Designing a nanobody against a tail assembly chaperone

The target is a tail assembly chaperone from Pseudomonadota, or possibly one domain of it. The site is a set of helices with adjoining loops, one of them at the C-terminal end.

Target sequence: MFQIAGQSDQIKYPVKVQFTEESGKTATKTFTAHFPRLPQSEIDDLVSRAKPADSANPLGVDDRLTDDELARKILIGWDDVTDDQGQPVEFSPAMRDKLLDIHPVRPSVIAAWFEQITGGKRKN

The binder is a nanobody of 121 residues, starting as: DVQLQESGGGSVQAGGSLTLSCTASGLVSGIIFMGWYRQAPGKERELIATITITGTTYYKDSVQGRFIITRDNTGDNTKSTVTLQMNRLKPEDTAVYYCNTYDYYNSRDTWGQGTRVTVSS

The two are predicted to dock like this:
Amino acid sequence: MFQIAGQSDQIKYPVKVQFTEESGKTATKTFTAHFPRLPQSEIDDLVSRAKPADSANPLGVDDRLTDDELARKILIGWDDVTDDQGQPVEFSPAMRDKLLDIHPVRPSVIAAWFEQITGGKRKN
Amino acid sequence: DVQLQESGGGSVQAGGSLTLSCTASGLVSGIIFMGWYRQAPGKERELIATITITGTTYYKDSVQGRFIITRDNTGDNTKSTVTLQMNRLKPEDTAVYYCNTYDYYNSRDTWGQGTRVTVSS
Repeated sequence: MFQIAGQSDQIKYPVKVQFTEESGKTATKTFTAHFPRLPQSEIDDLVSRAKPADSANPLGVDDRLTDDELARKILIGWDDVTDDQGQPVEFSPAMRDKLLDIHPVRPSVIAAWFEQITGGKRKN
Repeated sequence: DVQLQESGGGSVQAGGSLTLSCTASGLVSGIIFMGWYRQAPGKERELIATITITGTTYYKDSVQGRFIITRDNTGDNTKSTVTLQMNRLKPEDTAVYYCNTYDYYNSRDTWGQGTRVTVSS
């Protein structure tokens, strides 16, 4: 049975970040992203605009979002992010921008959001 | 990395049909669209159809109503598969058909190797 009301404004979803260590092996670190609960029409708009400018432009969309712009729109909070002392790092726009600048966090956040909007049916 | 594999090309008489498939493998969670291009001999490569992760489609006017792009929503979530059903084929549709997406992890377009379609009059 589908209930229309009472949904949270935010969706918590795991982000798996894979790093290449100096040995050449991969390590996975996970945090919980807070994503906005968006109307379907806004999801469709973001998806259509998320195509990078140097893609073959298959949709012909003029108002494109860069990866950075998309990531900043969808990452609105987090849990399980700590500093080097093990203390929680509180979400802020400044800390968001710093976290997203650590490769490959930005593409990992974007991939997690795409997974979330499709109902989590895809593997990474 | 994302890898794309096309299949389904071949030869057909005018008026016939073919179905092309493109399977993306590797890091497929970041694929927001998959598209089909074609390149006839001596011509520039042209976009003919796309479909987004939410099901929005685009078709070039010359194939609108004859070609149908769909995304496979069944079972196996280790791959992402898109098909191009090509109906009422014309000799002008003769080309190499390429699958394309954007790889967000490497910030580049990814292309398949191409599959040849020949339509004889």

Residues are numbered sequentially along each chain, not by an antibody scheme. All structures and effects on binding here are computed estimates, not measurements.

At the start, the binder's CDR1 lies against target Ala50, Lys51 and Phe114, CDR2 against Val47 and Thr118, and CDR3 against Pro52, Asp67 and Pro107. Each mutant is built on and compared with the best design so far, called the reference.

The predicted effect of V28Q, in CDR1, on binding is positive. Val28 only grazes target Arg122, whereas Gln28 forms a backbone hydrogen bond with it. The binder also shifts and trades contacts elsewhere, so the gain may not come from the glutamine side chain itself. This mutant becomes the reference.

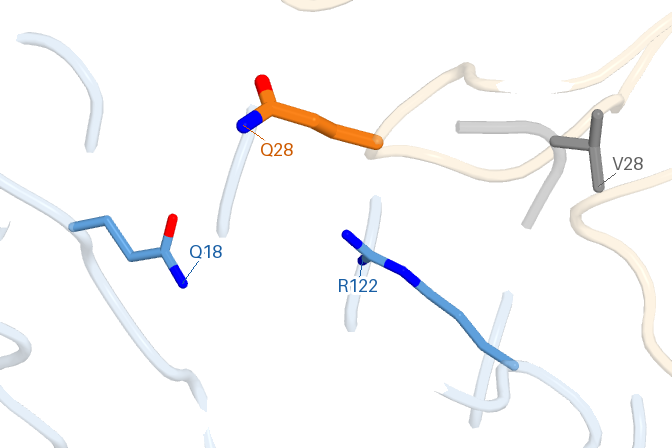
V28Q near target Gln18 and Arg122, with the old binder laid onto the new pose, the old side chain gray, the new one orange and target residues blue. In every panel, a dashed line is a polar contact in that particular model; the discussion ignores those that don't recur across predictions.

Modelling S29N+Y105L suggests poorer binding. In the reference, Ser29 of CDR1 rests on target Ala111, and Tyr105 of CDR3 on target Pro104 and Pro107. The mutant cannot be placed reliably, and neither substitution can be blamed alone. Both are dropped.

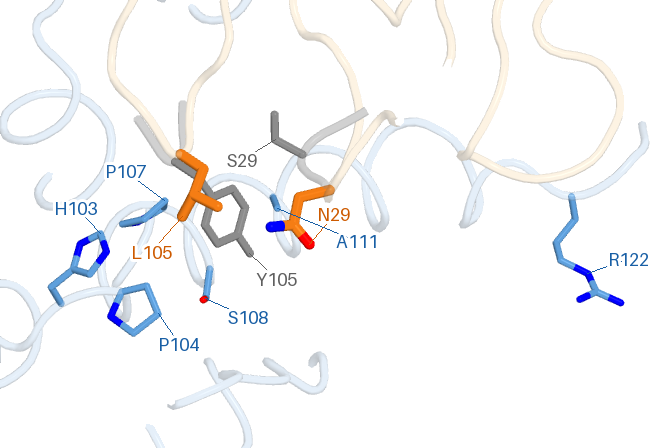
S29N+Y105L with target Pro104, Pro107, Ala111 and Arg122.

Incorporating Y102W in CDR3 is expected to leave affinity about the same. Tryptophan keeps the tyrosine's contact with target Pro52 and adds a hydrogen bond to target Asp67, while binder Phe33 leaves target Ser48. Either ring seems to suit the proline, and the reference stands.

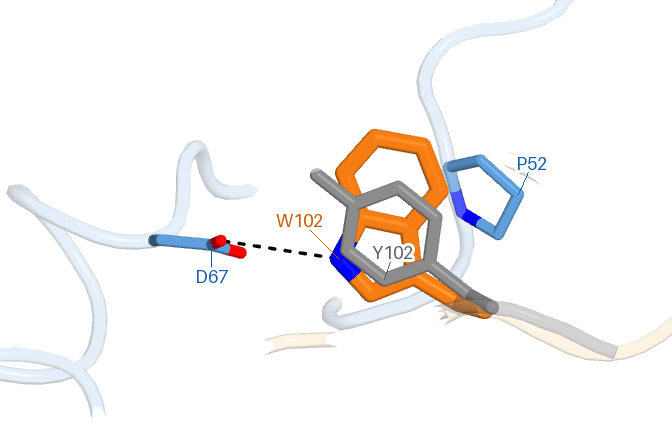
Y102W with target Pro52 and Asp67.

Carrying I32V+Y59F, the binder is essentially unchanged in predicted binding. In CDR1, the shorter Val32 still reaches target Phe114. In CDR2, position 59 loses only a marginal touch with target Leu59. Binder Phe33 again leaves target Ser48. The pair is tolerated but not kept.

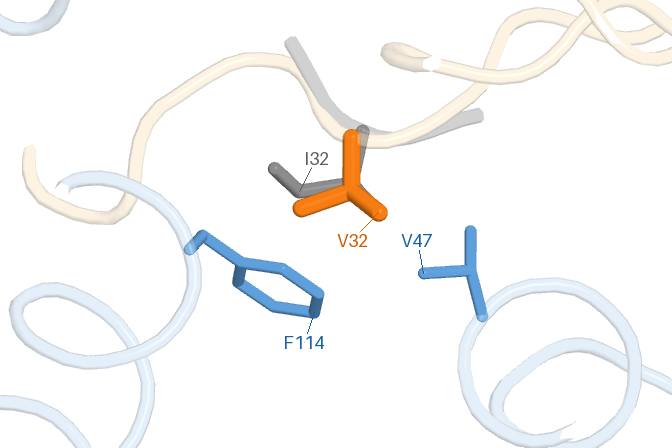
I32V with target Val47 and Phe114.

The computed effect of Y105F on binding is positive. This CDR3 ring loses its hydroxyl and its contact with target Pro104 but stays on Pro107. No new contact explains the gain, though a nonpolar surface may prefer a ring with no hydroxyl to strip of water. This is the new reference.

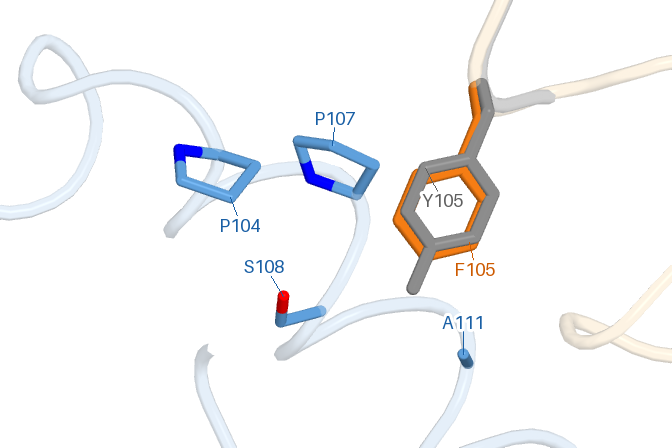
Y105F with target Pro104, Pro107, Ser108 and Ala111.

Modelling S29L suggests poorer binding. The small CDR1 serine brushes target Ala111 and Phe114, while Leu29 instead makes a backbone hydrogen bond with target Arg122. Other binder residues gain contacts too, so the contacts do not explain the decline. Serine stays.

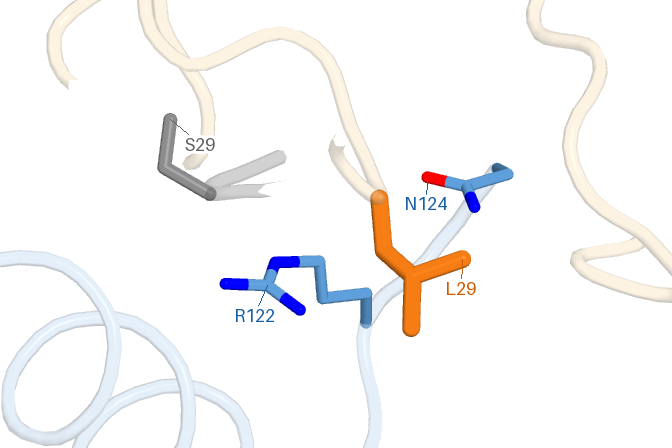
S29L near target Arg122 and Asn124, with the old binder laid onto the new pose.

Incorporating Y102V is predicted to reduce affinity. Valine still touches target Pro52, but the pose moves and binder Tyr104, despite a new hydrogen bond to target Asp67, loses the one to the backbone of target Ala50. A small branched side chain probably supports CDR3 less well than tyrosine or tryptophan. The reference is retained.

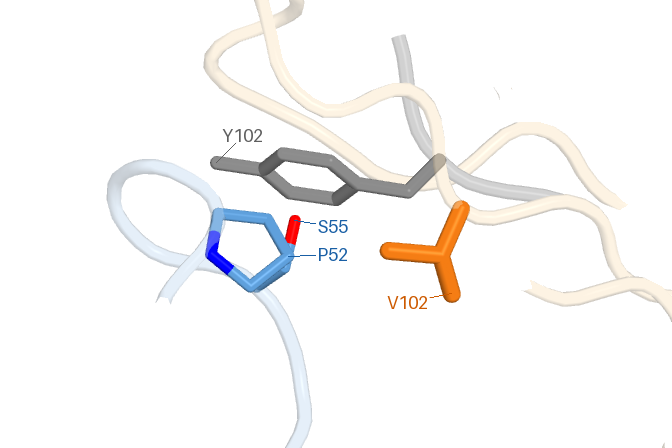
Y102V near target Pro52 and Ser55, with the old binder laid onto the new pose.

Carrying Q28V+I53L, the binder is improved in predicted binding. Gln28 by now has no stable contact, nor does the restored valine. In CDR2, Ile53 touches target Thr118, while Leu53 also reaches Phe114, plausibly because branching farther from the backbone fits this hydrophobic patch. The pose shifts, bringing binder Ile32 onto target Ala50 and binder Tyr37 onto target Ala56. The credit cannot be divided, and both substitutions enter the reference.

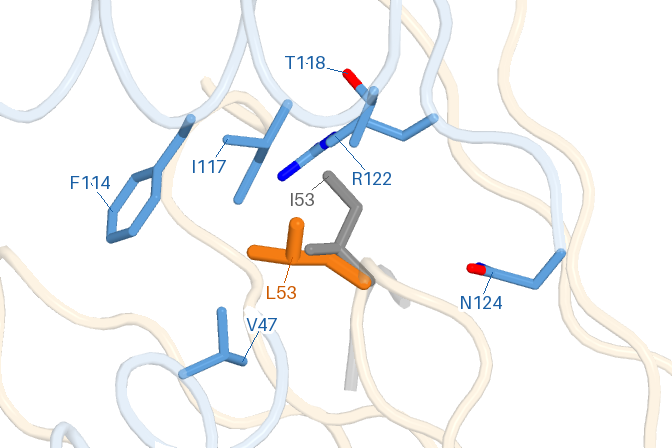
I53L with target Val47, Phe114, Ile117 and Thr118.

The modelled effect of F33I, in CDR1, on binding is negative. Phenylalanine spans target Ser48, Lys51 and Leu59, whereas isoleucine keeps only Lys51. Binder Thr50 and Tyr102 also lose their contacts with target Leu59 and Pro52, respectively. Hydrophobicity without the ring's breadth seems insufficient, and Phe33 stays.

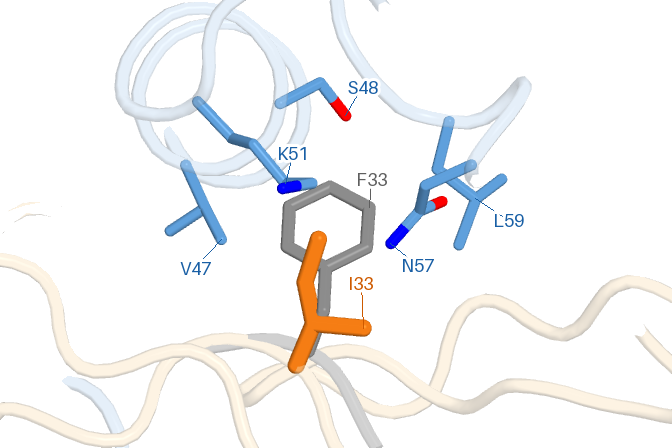
F33I with target Ser48, Lys51 and Leu59.

Modelling S29L on the present reference suggests much poorer binding. Ser29 lies lightly against target Phe114 and Arg122, and with leucine no dependable pose emerges. Together with the earlier result, this hints that the position tolerates bulk poorly, however little serine touches. The mutant is set aside.

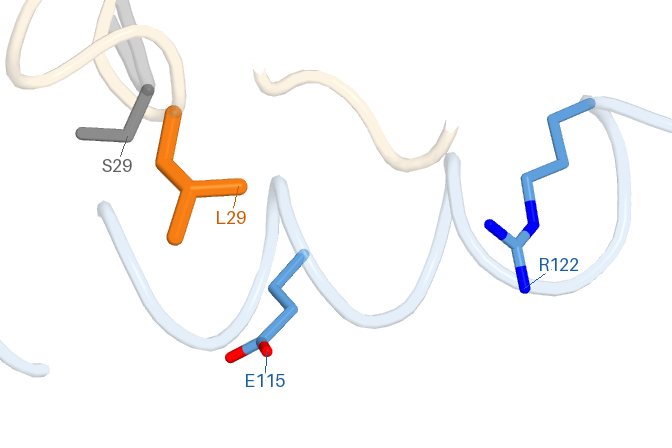
S29L with target Glu115 and Arg122.

Incorporating M34E+Y102W is predicted to boost affinity. Neither methionine nor glutamate at CDR1 position 34 has a stable contact here. Trp102 extends the tyrosine's coverage of target Lys51 and Pro52 to Ala50. Binder Tyr37 gains hydrogen bonds to the backbone of target Ala56 and Asn57, and binder Thr50 bonds to Asn57, though binder Leu47 leaves that loop segment. Y102W alone was neutral, but on a different reference, so the credit stays with the pair. Both are carried forward.

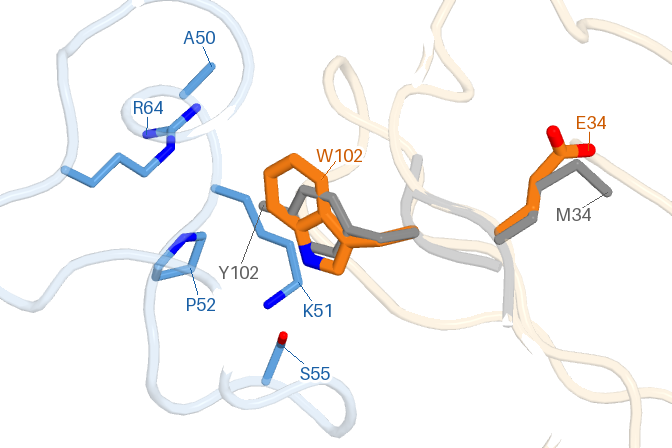
M34E+Y102W with target Ala50, Lys51, Pro52, Ser55 and Arg64.

Carrying L53N, the binder is severely impaired in predicted binding. Leucine lies across target Phe114, Ile117 and Thr118, while asparagine holds only Thr118. The two are similar in size and shape, which suggests that the polar amide is what this patch rejects. Leu53 remains.

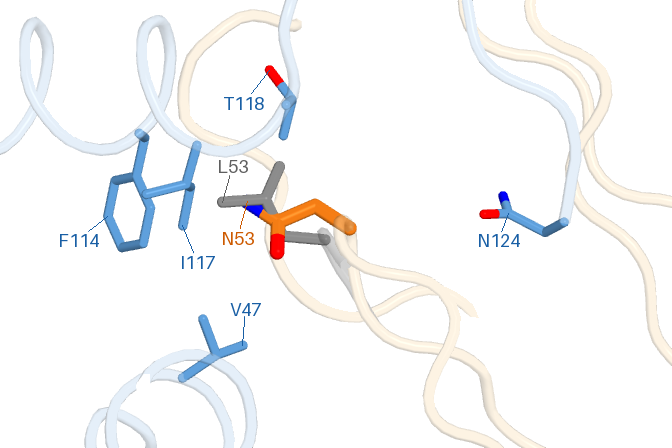
L53N with target Phe114, Ile117 and Thr118.

The predicted effect of Y104Q on binding is strongly negative. This CDR3 tyrosine sits among target Ala50, Leu70, Ile110 and Phe114 and both contacts and hydrogen bonds to Asp67. With glutamine, the binder has no trustworthy placement. Glutamine can form hydrogen bonds, but probably cannot fill the space as a ring does. Tyr104 is retained.

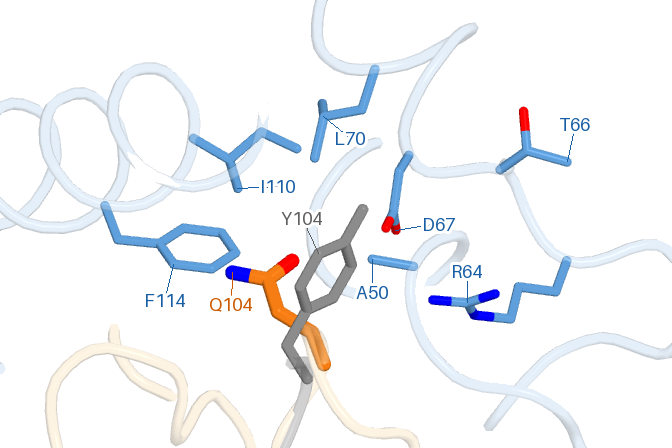
Y104Q laid onto the reference pose, with target Ala50, Asp67, Leu70, Ile110 and Phe114.

Modelling F33L suggests much poorer binding. Like isoleucine, leucine keeps target Lys51 and loses Ser48. The hydrogen bonds from binder Tyr37 and Thr50 to target Asn57 also disappear, so the ring may help hold neighboring contacts in place. The reference is unchanged.

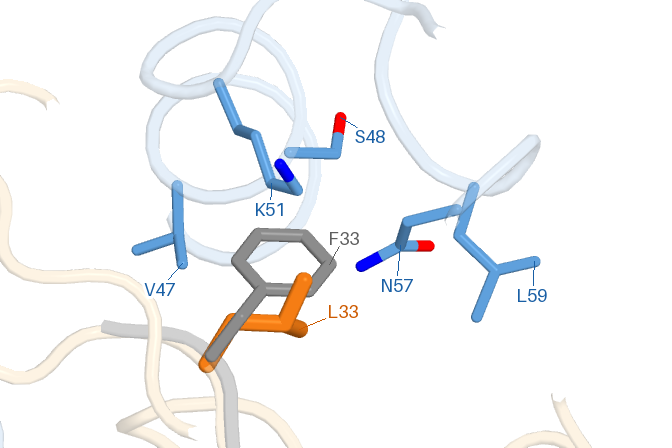
F33L with target Ser48, Lys51 and Asn57.

Incorporating D109E in CDR3 is expected to reduce affinity. Aspartate rests on target Ala56 and hydrogen bonds to its backbone. The longer glutamate gives this up and comes near target Asp54, where like charges probably repel. Binder Tyr37 also loses its hydrogen bonds to that loop. Asp109 stays.

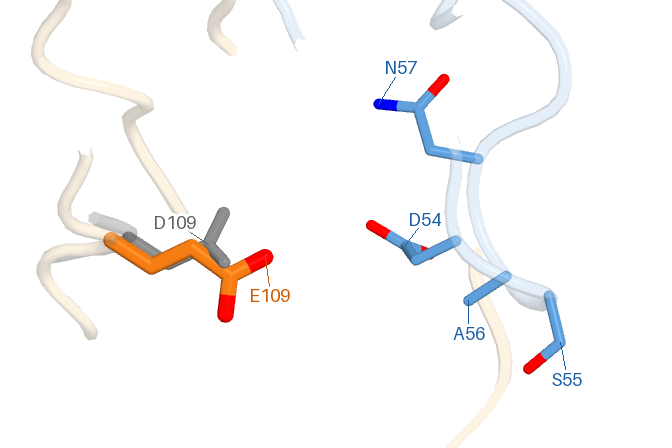
D109E with target Asp54, Ser55, Ala56 and Asn57.

Carrying S107G, the binder is improved in predicted binding. The CDR3 serine only skims target Arg64, and glycine has no lasting contact. Elsewhere, binder Ile32 moves from target Ala50 to Val47, and binder Thr50 settles against target Asn57. These small changes do not clearly explain the gain, though glycine may let the loop bend more easily. The mutant becomes the reference.

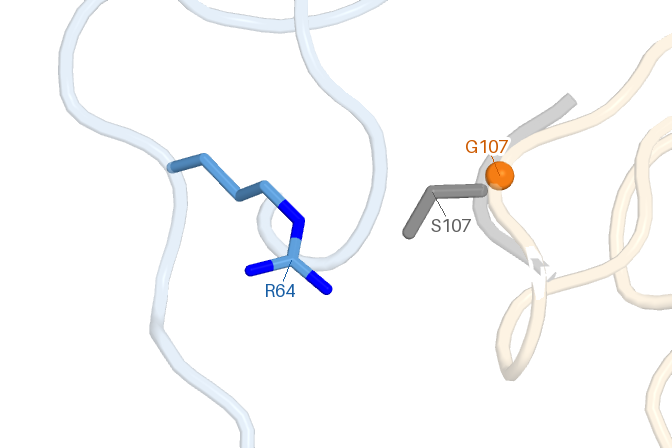
S107G with target Arg64.

The computed effect of F105E on binding is strongly negative. Phe105 now covers target Pro107, Ile110, Ala111 and Phe114, and the glutamate mutant yields no credible pose. Burying a charge against this nonpolar surface is probably costly, consistent with the earlier preference for phenylalanine over tyrosine. Phe105 is kept.

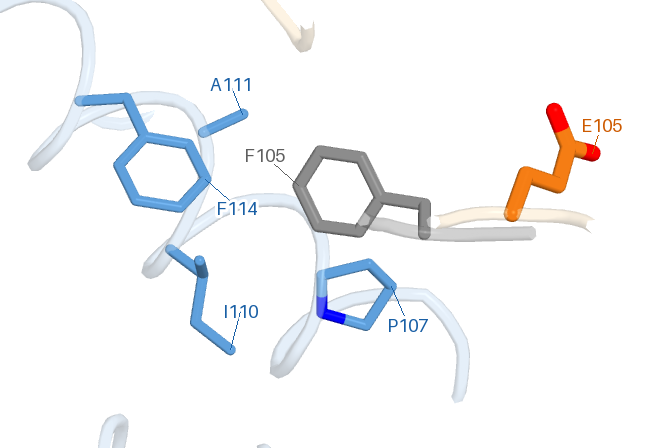
F105E laid onto the reference pose, with target Pro107, Ile110, Ala111 and Phe114.

Modelling F33L on this reference again suggests much poorer binding. Leucine touches target Lys51 and Asn57 but loses Ser48, and binder Leu53 and Asn73 let go of target Arg122 and Lys121, respectively. Losing Ser48 was tolerated in earlier mutants that kept Phe33, so the ring's wider support probably matters more than that contact. The substitution is dropped.

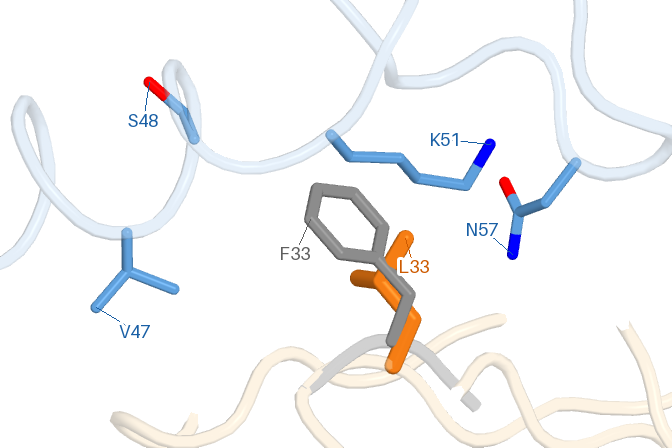
F33L with target Val47, Ser48, Lys51 and Asn57.

The best design overall carries M34E+I53L+Y102W+Y105F+S107G. It is predicted to bind far better than the starting nanobody, with a confidently modelled interface.

Final sequence: DVQLQESGGGSVQAGGSLTLSCTASGLVSGIIFEGWYRQAPGKERELIATITLTGTTYYKDSVQGRFIITRDNTGDNTKSTVTLQMNRLKPEDTAVYYCNTWDYFNGRDTWGQGTRVTVSS

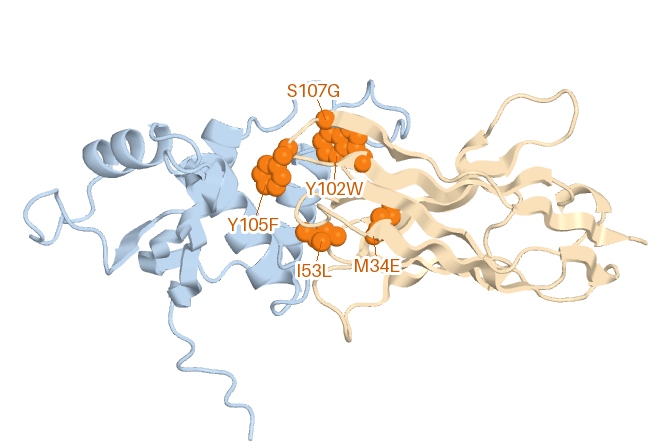
The final complex, with the target pale blue, the binder pale orange and side chains that differ from the start as orange spheres.

The predictions favor a nonpolar and aromatic core around target Phe114. Binder position 104 wants a tyrosine that fills the space by target Leu70 and Ile110 and bonds to the Asp67 backbone. Position 105 wants phenylalanine over target Pro107 and Ala111, and position 53 a hydrophobic side chain such as leucine against target Ile117 and Thr118. Beside this core, they favor phenylalanine at binder position 33, against target Ser48 and Lys51, and a large aromatic at 102, against target Pro52.

Polar contacts border the core in the final model. Binder Tyr37, Thr50 and Asp109 hydrogen bond to the loop at target Ala56 and Asn57, and binder Glu34 forms a salt bridge with target Arg122, although that contact was not evident when the glutamate entered. Small residues are favored at binder positions 29 and 107. The changes the predictions advise against are amides or charges in place of the core residues at 53, 104 and 105, aliphatic replacements for the rings at 33 and 102, bulk at 29, and a longer acid at 109 that approaches target Asp54.